# An antibody Fv against ribosomal protein uS17c

The surface covered on the target, small ribosomal subunit protein uS17c from Oomycota, is a patch of strands and loops where charged side chains mix with hydrophobic ones. The binder is an antibody Fv, numbered sequentially along each chain. All structures and binding effects here are model predictions, and experiments might show otherwise.

Target sequence: MKPFFGKIVSNKMQKSVLVEVARIVKDPKYGKYYKKTKKFMAHDEENVCNIGDFVRLSPTRPLSKRKRWNVEEITRKAEV

Starting design: VH: EVKLEESGGGLVQPGGSMKLSCAASGFKFRYTRMDWVRQSPEKGLEWVAEIDLEKNNYATNYAESVKGRFTISRDDSRSVVYLQMNNLKPEDTGIYYCTGGRFFYWGQGTTLTVSS VL: DIVLTQSPASLAVSLGQRATISCRASESLENEIQTYLNWFQQKAGQPPKFLIYAAATLNSGVPARFSGSGSGTDFSLIIHPVEEDDTAVYFCQQSYSRSTTFGGGTKLEIK

Structure prediction before any mutation:
Amino acid sequence: MKPFFGKIVSNKMQKSVLVEVARIVKDPKYGKYYKKTKKFMAHDEENVCNIGDFVRLSPTRPLSKRKRWNVEEITRKAEV
Amino acid sequence: EVKLEESGGGLVQPGGSMKLSCAASGFKFRYTRMDWVRQSPEKGLEWVAEIDLEKNNYATNYAESVKGRFTISRDDSRSVVYLQMNNLKPEDTGIYYCTGGRFFYWGQGTTLTVSS
Amino acid sequence: DIVLTQSPASLAVSLGQRATISCRASESLENEIQTYLNWFQQKAGQPPKFLIYAAATLNSGVPARFSGSGSGTDFSLIIHPVEEDDTAVYFCQQSYSRSTTFGGGTKLEIK
Repeated sequence: MKPFFGKIVSNKMQKSVLVEVARIVKDPKYGKYYKKTKKFMAHDEENVCNIGDFVRLSPTRPLSKRKRWNVEEITRKAEV
Repeated sequence: EVKLEESGGGLVQPGGSMKLSCAASGFKFRYTRMDWVRQSPEKGLEWVAEIDLEKNNYATNYAESVKGRFTISRDDSRSVVYLQMNNLKPEDTGIYYCTGGRFFYWGQGTTLTVSS
Repeated sequence: DIVLTQSPASLAVSLGQRATISCRASESLENEIQTYLNWFQQKAGQPPKFLIYAAATLNSGVPARFSGSGSGTDFSLIIHPVEEDDTAVYFCQQSYSRSTTFGGGTKLEIK
């Protein structure tokens, strides 16, 4: 499974973060491109991620009903 | 503020060796993958090597052109990345950039010249 | 290795006009989750600066006059309106494969 990148938007729960992932989608009717986002719940074992950090996610075995991803690395820290 | 500062470049004869260092500060180095990228007029930007986090056993990967000759390593306690370069060739000449966070952070580069 | 072919090699554009830089990949750079095509700007005497990830998502601090488009194997960087500060070489880069590669670059000049 190929890893992917997104931005931390919530870190309220212990060892868990919500990550917003953007992708480009082509409108099949008009052929224009637009951005679509989706949120993924990911495991942050050391509680190291802050809101606004950019991270790389990788798949893992299910850790809970919704948590099937790990935070593999922090690619860019939050600016503020 | 994030800083990456390369050092160790210079002039070396073909077949020689050189070790580059990259001092990092201002970010969570232990949780950040690090790479070396080089640049020359002939080849443009060329990725050289990557080194992963401790939690991934410091796994490395190399461009085919340097495999077996170059070794990337890191010291998390000192926040430093290294590039050991052996059996250097004129084709290895270029500016070597230390980069982190999947190419989000860049140093200013250090120049390596391999020439007789 | 995935080959990225940029065109044109150089480009001269008047202030306020549109610049379009193309990048073609030797294989698809996308899956159902994300597109793994990025854009970098390099000004003379400086390291590259990361402008756009995931084909069209601007990094923080990048002016809105920069935009990216495309999918599959064909991508574009668009600068509109072009300003003096945009004089640089622009590179596409793929992170789809483990062995990342860069395009050959496109030099943008303001005439």

At the start, the heavy chain lies along target residues Val71 to Lys77 and reaches Glu46 and Val48. The light chain mainly covers the target's N-terminal stretch, Lys2 to Phe5. Each variant is made from the best design so far, the working design, and compared with it.

## The heavy loops and the target's C-terminal strand

With tyrosine in place of heavy Thr32, in CDR-H1, predicted affinity goes up. Threonine makes a hydrogen bond to the backbone of target Ile74. Tyrosine instead lies against target Ile74, Thr75 and Arg76 and bonds to the backbone of Lys77. The gain probably comes from a ring that covers more of the strand while still offering a hydroxyl. This variant becomes the working design.

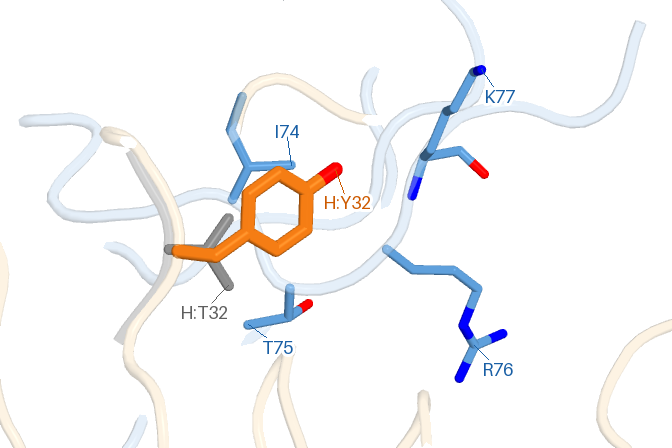
Tyrosine in place of heavy Thr32 beside target Ile74 to Lys77, with the old side chain gray, the new one orange and target residues blue. Only one of the repeated predictions is pictured each time, with dashes for its possible hydrogen bonds; the text goes by what most predictions agree on, which may be fewer bonds.

For lysine in place of heavy Arg102, in CDR-H3, the predicted verdict is unfavorable. Arginine rests on target Phe5 and Thr75 and forms a salt bridge with Glu73, despite the like charge of target Arg56 nearby. Lysine keeps the packing on Phe5 and Thr75 but loses the bridge, suggesting that positive charge alone is not enough without arginine's reach and broad guanidinium group. Arginine stays.

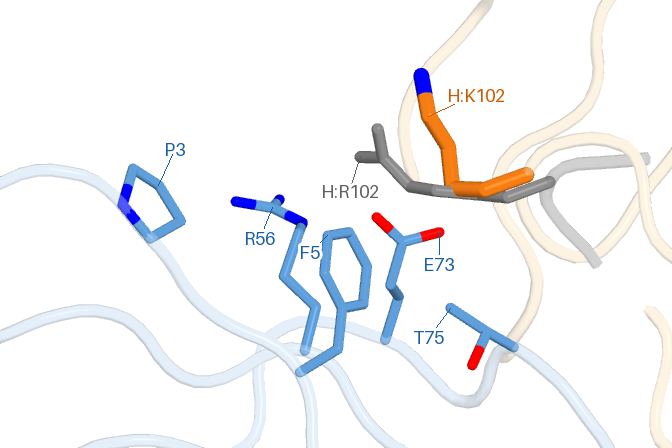
Lysine in place of heavy Arg102, with target Phe5, Arg56, Glu73 and Thr75.

With lysine in place of heavy Tyr32 and valine in place of light Ile33, in CDR-L1, the binder is predicted to bind far worse. The original residues touch the target's C-terminal strand and Phe4, respectively, but the variant has no reliable pose from which to read new contacts. Lysine might be unwelcome near target Arg76 and Lys77, though the two effects cannot be separated. Neither replacement is kept.

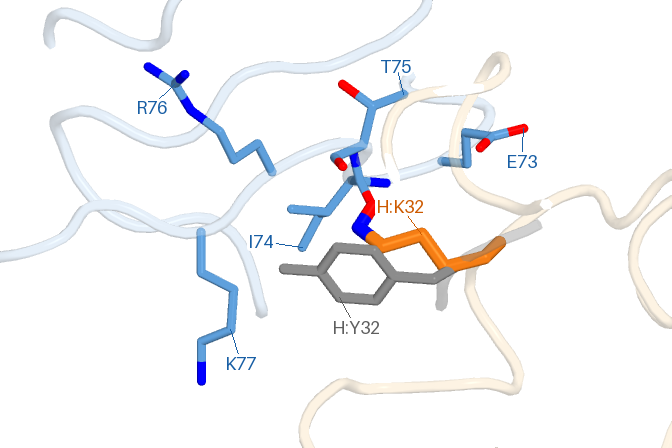
Lysine in place of heavy Tyr32, with target Glu73 to Lys77.

## The first CDR of each chain

The variant with tyrosine in place of light Ile33 is expected to bind more tightly than the working design. Isoleucine sits against target Phe4, and tyrosine keeps that contact while extending to Met1. A larger side chain plausibly covers this hydrophobic spot better. The tyrosine is carried forward.

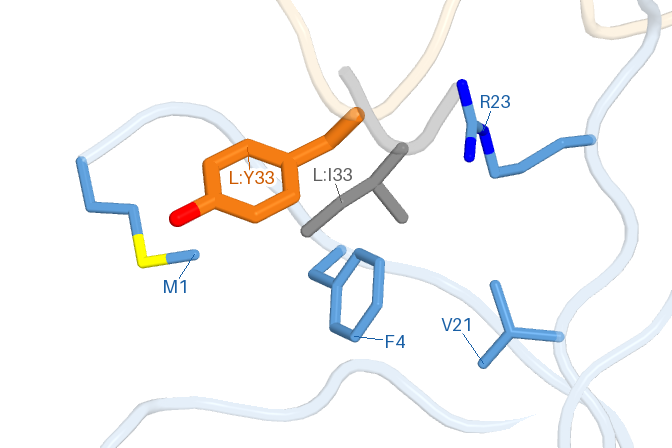
Tyrosine in place of light Ile33, with target Met1, Phe4, Val21 and Arg23.

With phenylalanine in place of light Tyr33, predicted affinity is about level. The ring still meets target Phe4 but no longer reaches Met1, so neither the hydroxyl nor the Met1 contact seems essential. The working design keeps tyrosine.

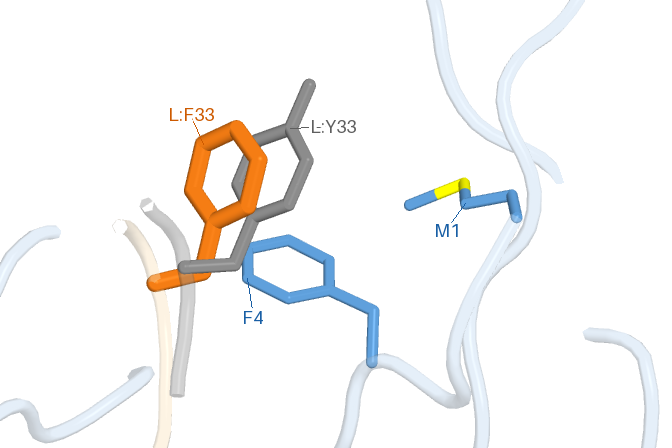
Phenylalanine in place of light Tyr33, with target Met1 and Phe4.

For aspartate in place of heavy Tyr31 together with valine in place of light Tyr33, the computed verdict is strongly unfavorable. Heavy Tyr31, in CDR-H1, lies against target Glu46, Val48 and Ile74, hydrogen bonds to Glu46, and pairs backbone to backbone with Ile74. Aspartate only grazes Ile74, and neighboring heavy Gly26 and Lys28 lose their hydrogen bonds to the target. Valine still touches target Phe4. A short acid seems a poor match for a hydrophobic site beside a glutamate, but valine may share the blame. Both are dropped.

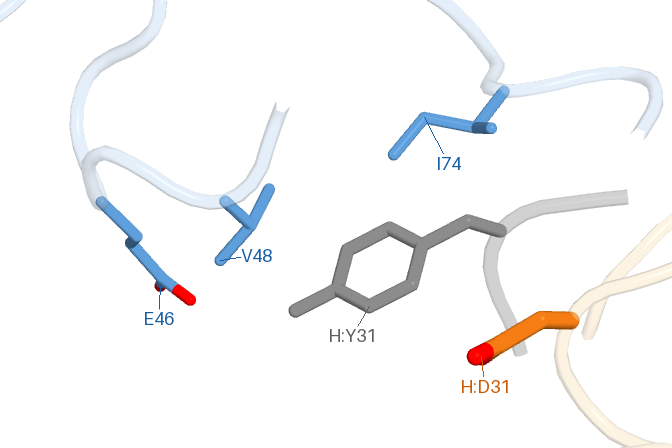
Aspartate in place of heavy Tyr31, with target Glu46, Val48 and Ile74.

## Around the target's Phe4, Phe5 and Phe54

With phenylalanine in place of light Tyr53, a framework residue, the binder is predicted to bind about as well as before. Tyrosine only brushes target Phe54 and Arg76, whereas phenylalanine settles against Phe54. That packing brings no clear benefit, and the replacement is not kept.

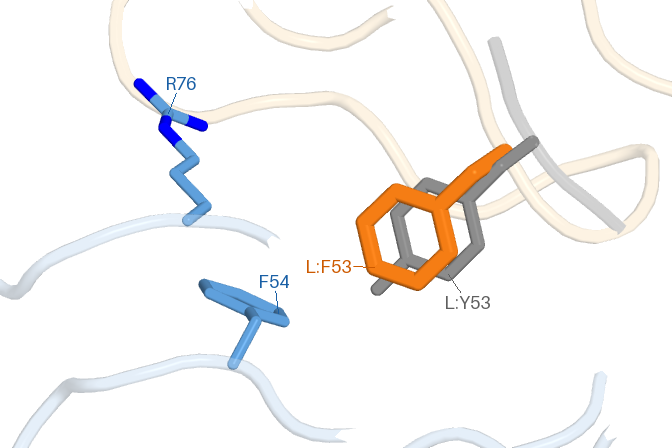
Phenylalanine in place of light Tyr53, with target Phe54 and Arg76.

The variant with methionine in place of light Tyr33 is expected to bind much as the working design does. Methionine holds on to target Phe4 and trades Met1 for Trp69. Since tyrosine, phenylalanine and methionine fare alike, this position appears to favor a side chain with more reach than isoleucine, aromatic or not. Tyrosine remains.

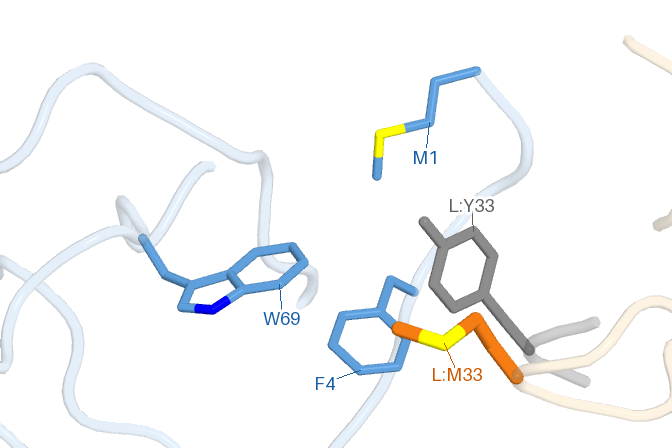
Methionine in place of light Tyr33, with target Met1, Phe4 and Trp69.

With tryptophan in place of heavy Arg102, predicted affinity goes down. The indole keeps arginine's contacts with target Phe5 and Thr75 and adds packing on Pro3 and Arg56, but the salt bridge to Glu73 becomes a neutral hydrogen bond. As with lysine, losing the bridge is the likely cost, and broader packing does not repay it. Arginine is retained.

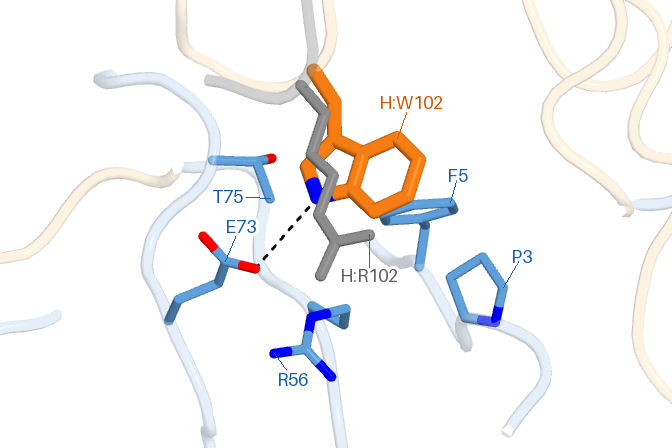
Tryptophan in place of heavy Arg102, with target Pro3, Phe5, Arg56, Glu73 and Thr75.

For aspartate in place of light Tyr53, the predicted verdict is favorable. Where tyrosine makes only glancing contact with target Phe54 and Arg76, aspartate forms a salt bridge with Arg76. Given the neutral result with phenylalanine, complementary charge seems to matter more here than aromatic packing. The aspartate joins the working design.

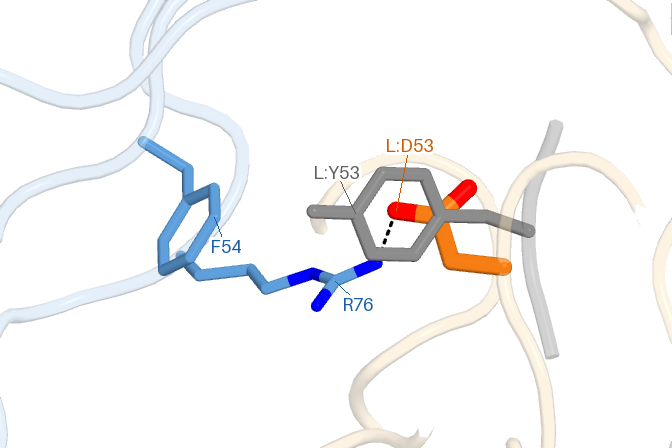
Aspartate in place of light Tyr53, with target Phe54 and Arg76.

With leucine in place of heavy Arg30 and arginine in place of light Thr57, the binder is predicted to bind worse. In CDR-H1, the salt bridge from heavy Arg30 to target Glu46 disappears, and leucine finds no lasting partner. In CDR-L2, threonine's faint contact with target Ile24 gives way to an arginine that lies on Phe54, close to the like charge of Arg76. Either the lost attraction or the new repulsion could be responsible, and the pair is set aside.

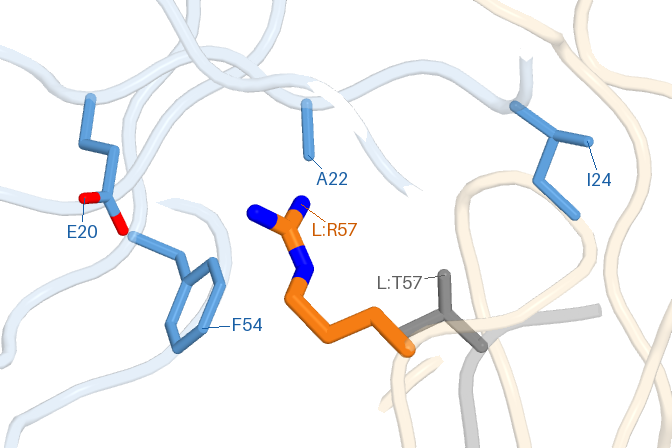
Arginine in place of light Thr57, with target Glu20, Ala22, Ile24 and Phe54.

## CDR-H3 and the surrounding loops

The variant with aspartate in place of heavy Phe104 and valine in place of light Tyr33 is expected to bind far more weakly. In the working design, heavy Phe104 of CDR-H3 leans on target Arg76 and light Tyr33 on target Phe4. The variant cannot be placed with confidence, so no contacts explain the loss. Valine at light 33 has again accompanied a large drop, though never as a lone replacement. The working design is unchanged.

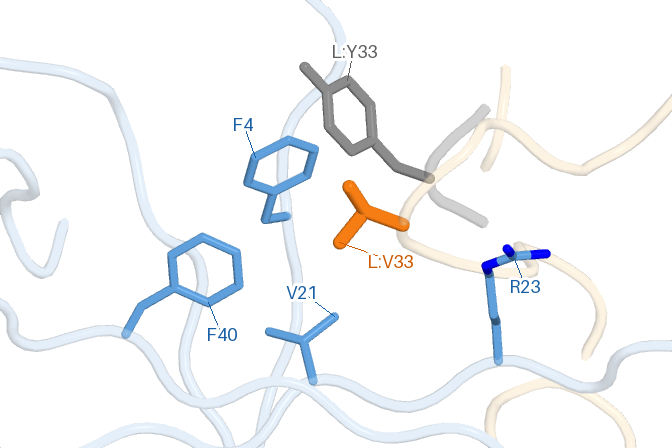
Valine in place of light Tyr33, with target Phe4, Val21, Arg23 and Phe40.

With threonine in place of heavy Leu53 and proline in place of heavy Gly101, predicted affinity falls sharply. The leucine, in CDR-H2, rests against target Glu73, while the glycine, in CDR-H3, skims Thr75. No dependable pose emerges for the variant. Proline could distort the loop just before heavy Arg102, and threonine offers less nonpolar surface, but both explanations are conjecture. Neither replacement goes forward.

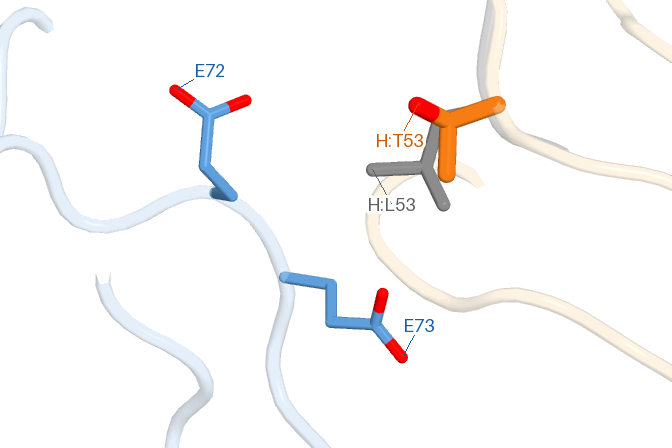
Threonine in place of heavy Leu53, laid onto the working design's pose, with target Glu72 and Glu73.

For aspartate in place of heavy Phe104 along with isoleucine in place of light Tyr36, the computed verdict is strongly unfavorable. These remove the ring against target Arg76 and a CDR-L1 tyrosine that covers target Lys2 and Pro3 and bonds to the Pro3 backbone. Isoleucine has no hydroxyl for that bond, but the variant's pose is too uncertain to show new contacts, and neither replacement is tested alone. Both rings stay.

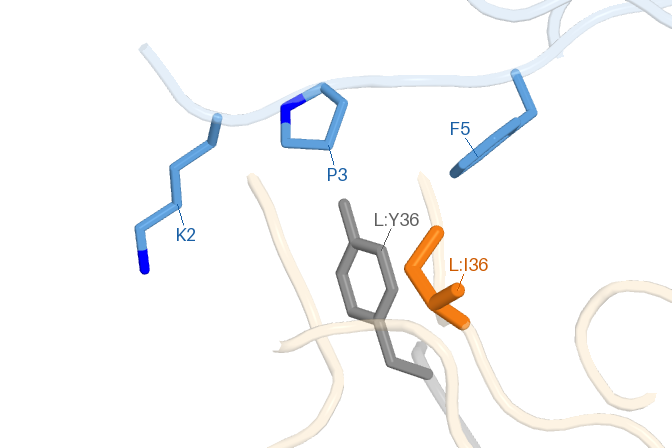
Isoleucine in place of light Tyr36, with target Lys2, Pro3 and Phe5.

With tyrosine in place of heavy Arg102, the binder is predicted to bind far worse. Tyrosine touches target Pro3, Phe5, Arg56, Glu73 and Thr75 and hydrogen bonds to Arg56, yet arginine's salt bridge with Glu73 is gone. That loss is common to lysine, tryptophan and tyrosine, although the contacts do not make clear why tyrosine suffers most. The working design keeps arginine.

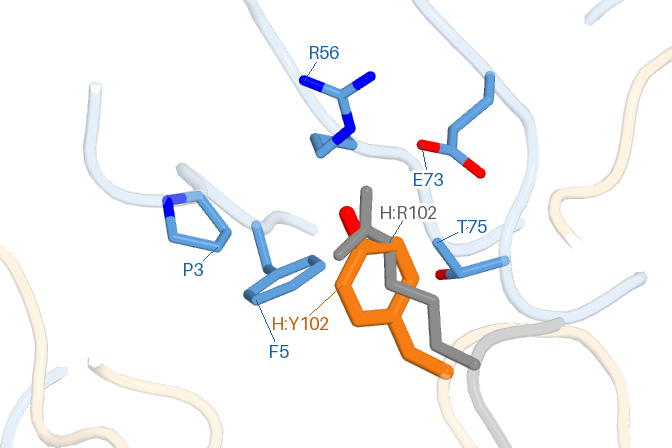
Tyrosine in place of heavy Arg102, with target Pro3, Phe5, Arg56, Glu73 and Thr75.

The variant with tyrosine in place of light Glu32 and tryptophan in place of light Tyr96 is expected to bind more tightly. In CDR-L1, glutamate hardly meets target Arg23, whereas tyrosine lies against it and hydrogen bonds to it through both backbone and side chain. In CDR-L3, tryptophan preserves the old packing and backbone hydrogen bond with target Lys2. The visible change is at Arg23, but a larger ring against Lys2 may also help, so the credit belongs to the pair. Both are kept.

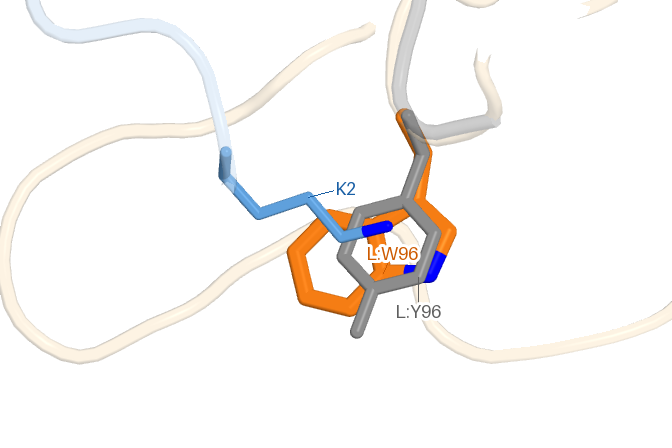
Tryptophan in place of light Tyr96, with target Lys2.

## The whole interface

This last variant is the best overall, with a confidently modelled interface and far better predicted binding than the start. It carries heavy Tyr32 and light Tyr32, Tyr33, Asp53 and Trp96.

Final design: VH: EVKLEESGGGLVQPGGSMKLSCAASGFKFRYYRMDWVRQSPEKGLEWVAEIDLEKNNYATNYAESVKGRFTISRDDSRSVVYLQMNNLKPEDTGIYYCTGGRFFYWGQGTTLTVSS VL: DIVLTQSPASLAVSLGQRATISCRASESLENYYQTYLNWFQQKAGQPPKFLIDAAATLNSGVPARFSGSGSGTDFSLIIHPVEEDDTAVYFCQQSWSRSTTFGGGTKLEIK

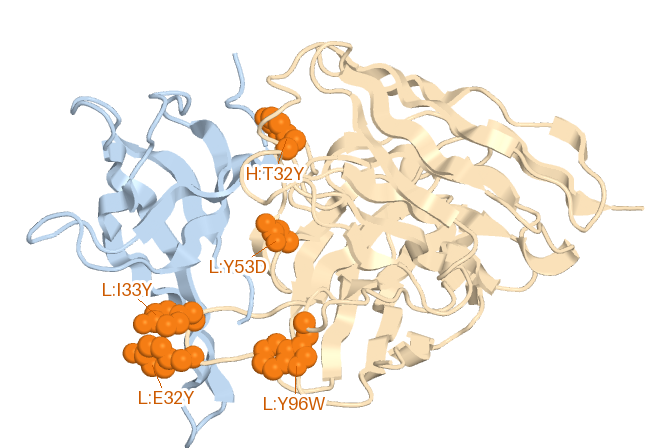
The final complex, with the target pale blue, the binder pale orange and side chains that differ from the start as orange spheres.

Along the target's C-terminal strand, the predictions favor tyrosine at heavy 32 over Ile74 and Thr75, arginine at heavy 102 paired with Glu73, and aspartate at light 53 paired with Arg76. Near the target's N-terminus, they favor a long or large hydrophobic side chain at light 33 against Phe4. Tyrosine at light 32 and tryptophan at light 96 are favored together, against target Arg23 and Lys2.

On the weaker evidence of paired replacements, the predictions also favor keeping heavy Arg30 and Tyr31 at target Glu46, heavy Phe104 at target Arg76, light Tyr36 at target Pro3, and heavy Leu53 and Gly101. The same evidence urges caution with valine at light 33 and with new positive charge near target Arg76. The clearest thing to avoid is giving up the salt bridge from heavy Arg102 to target Glu73, even for a ring that touches more of the target.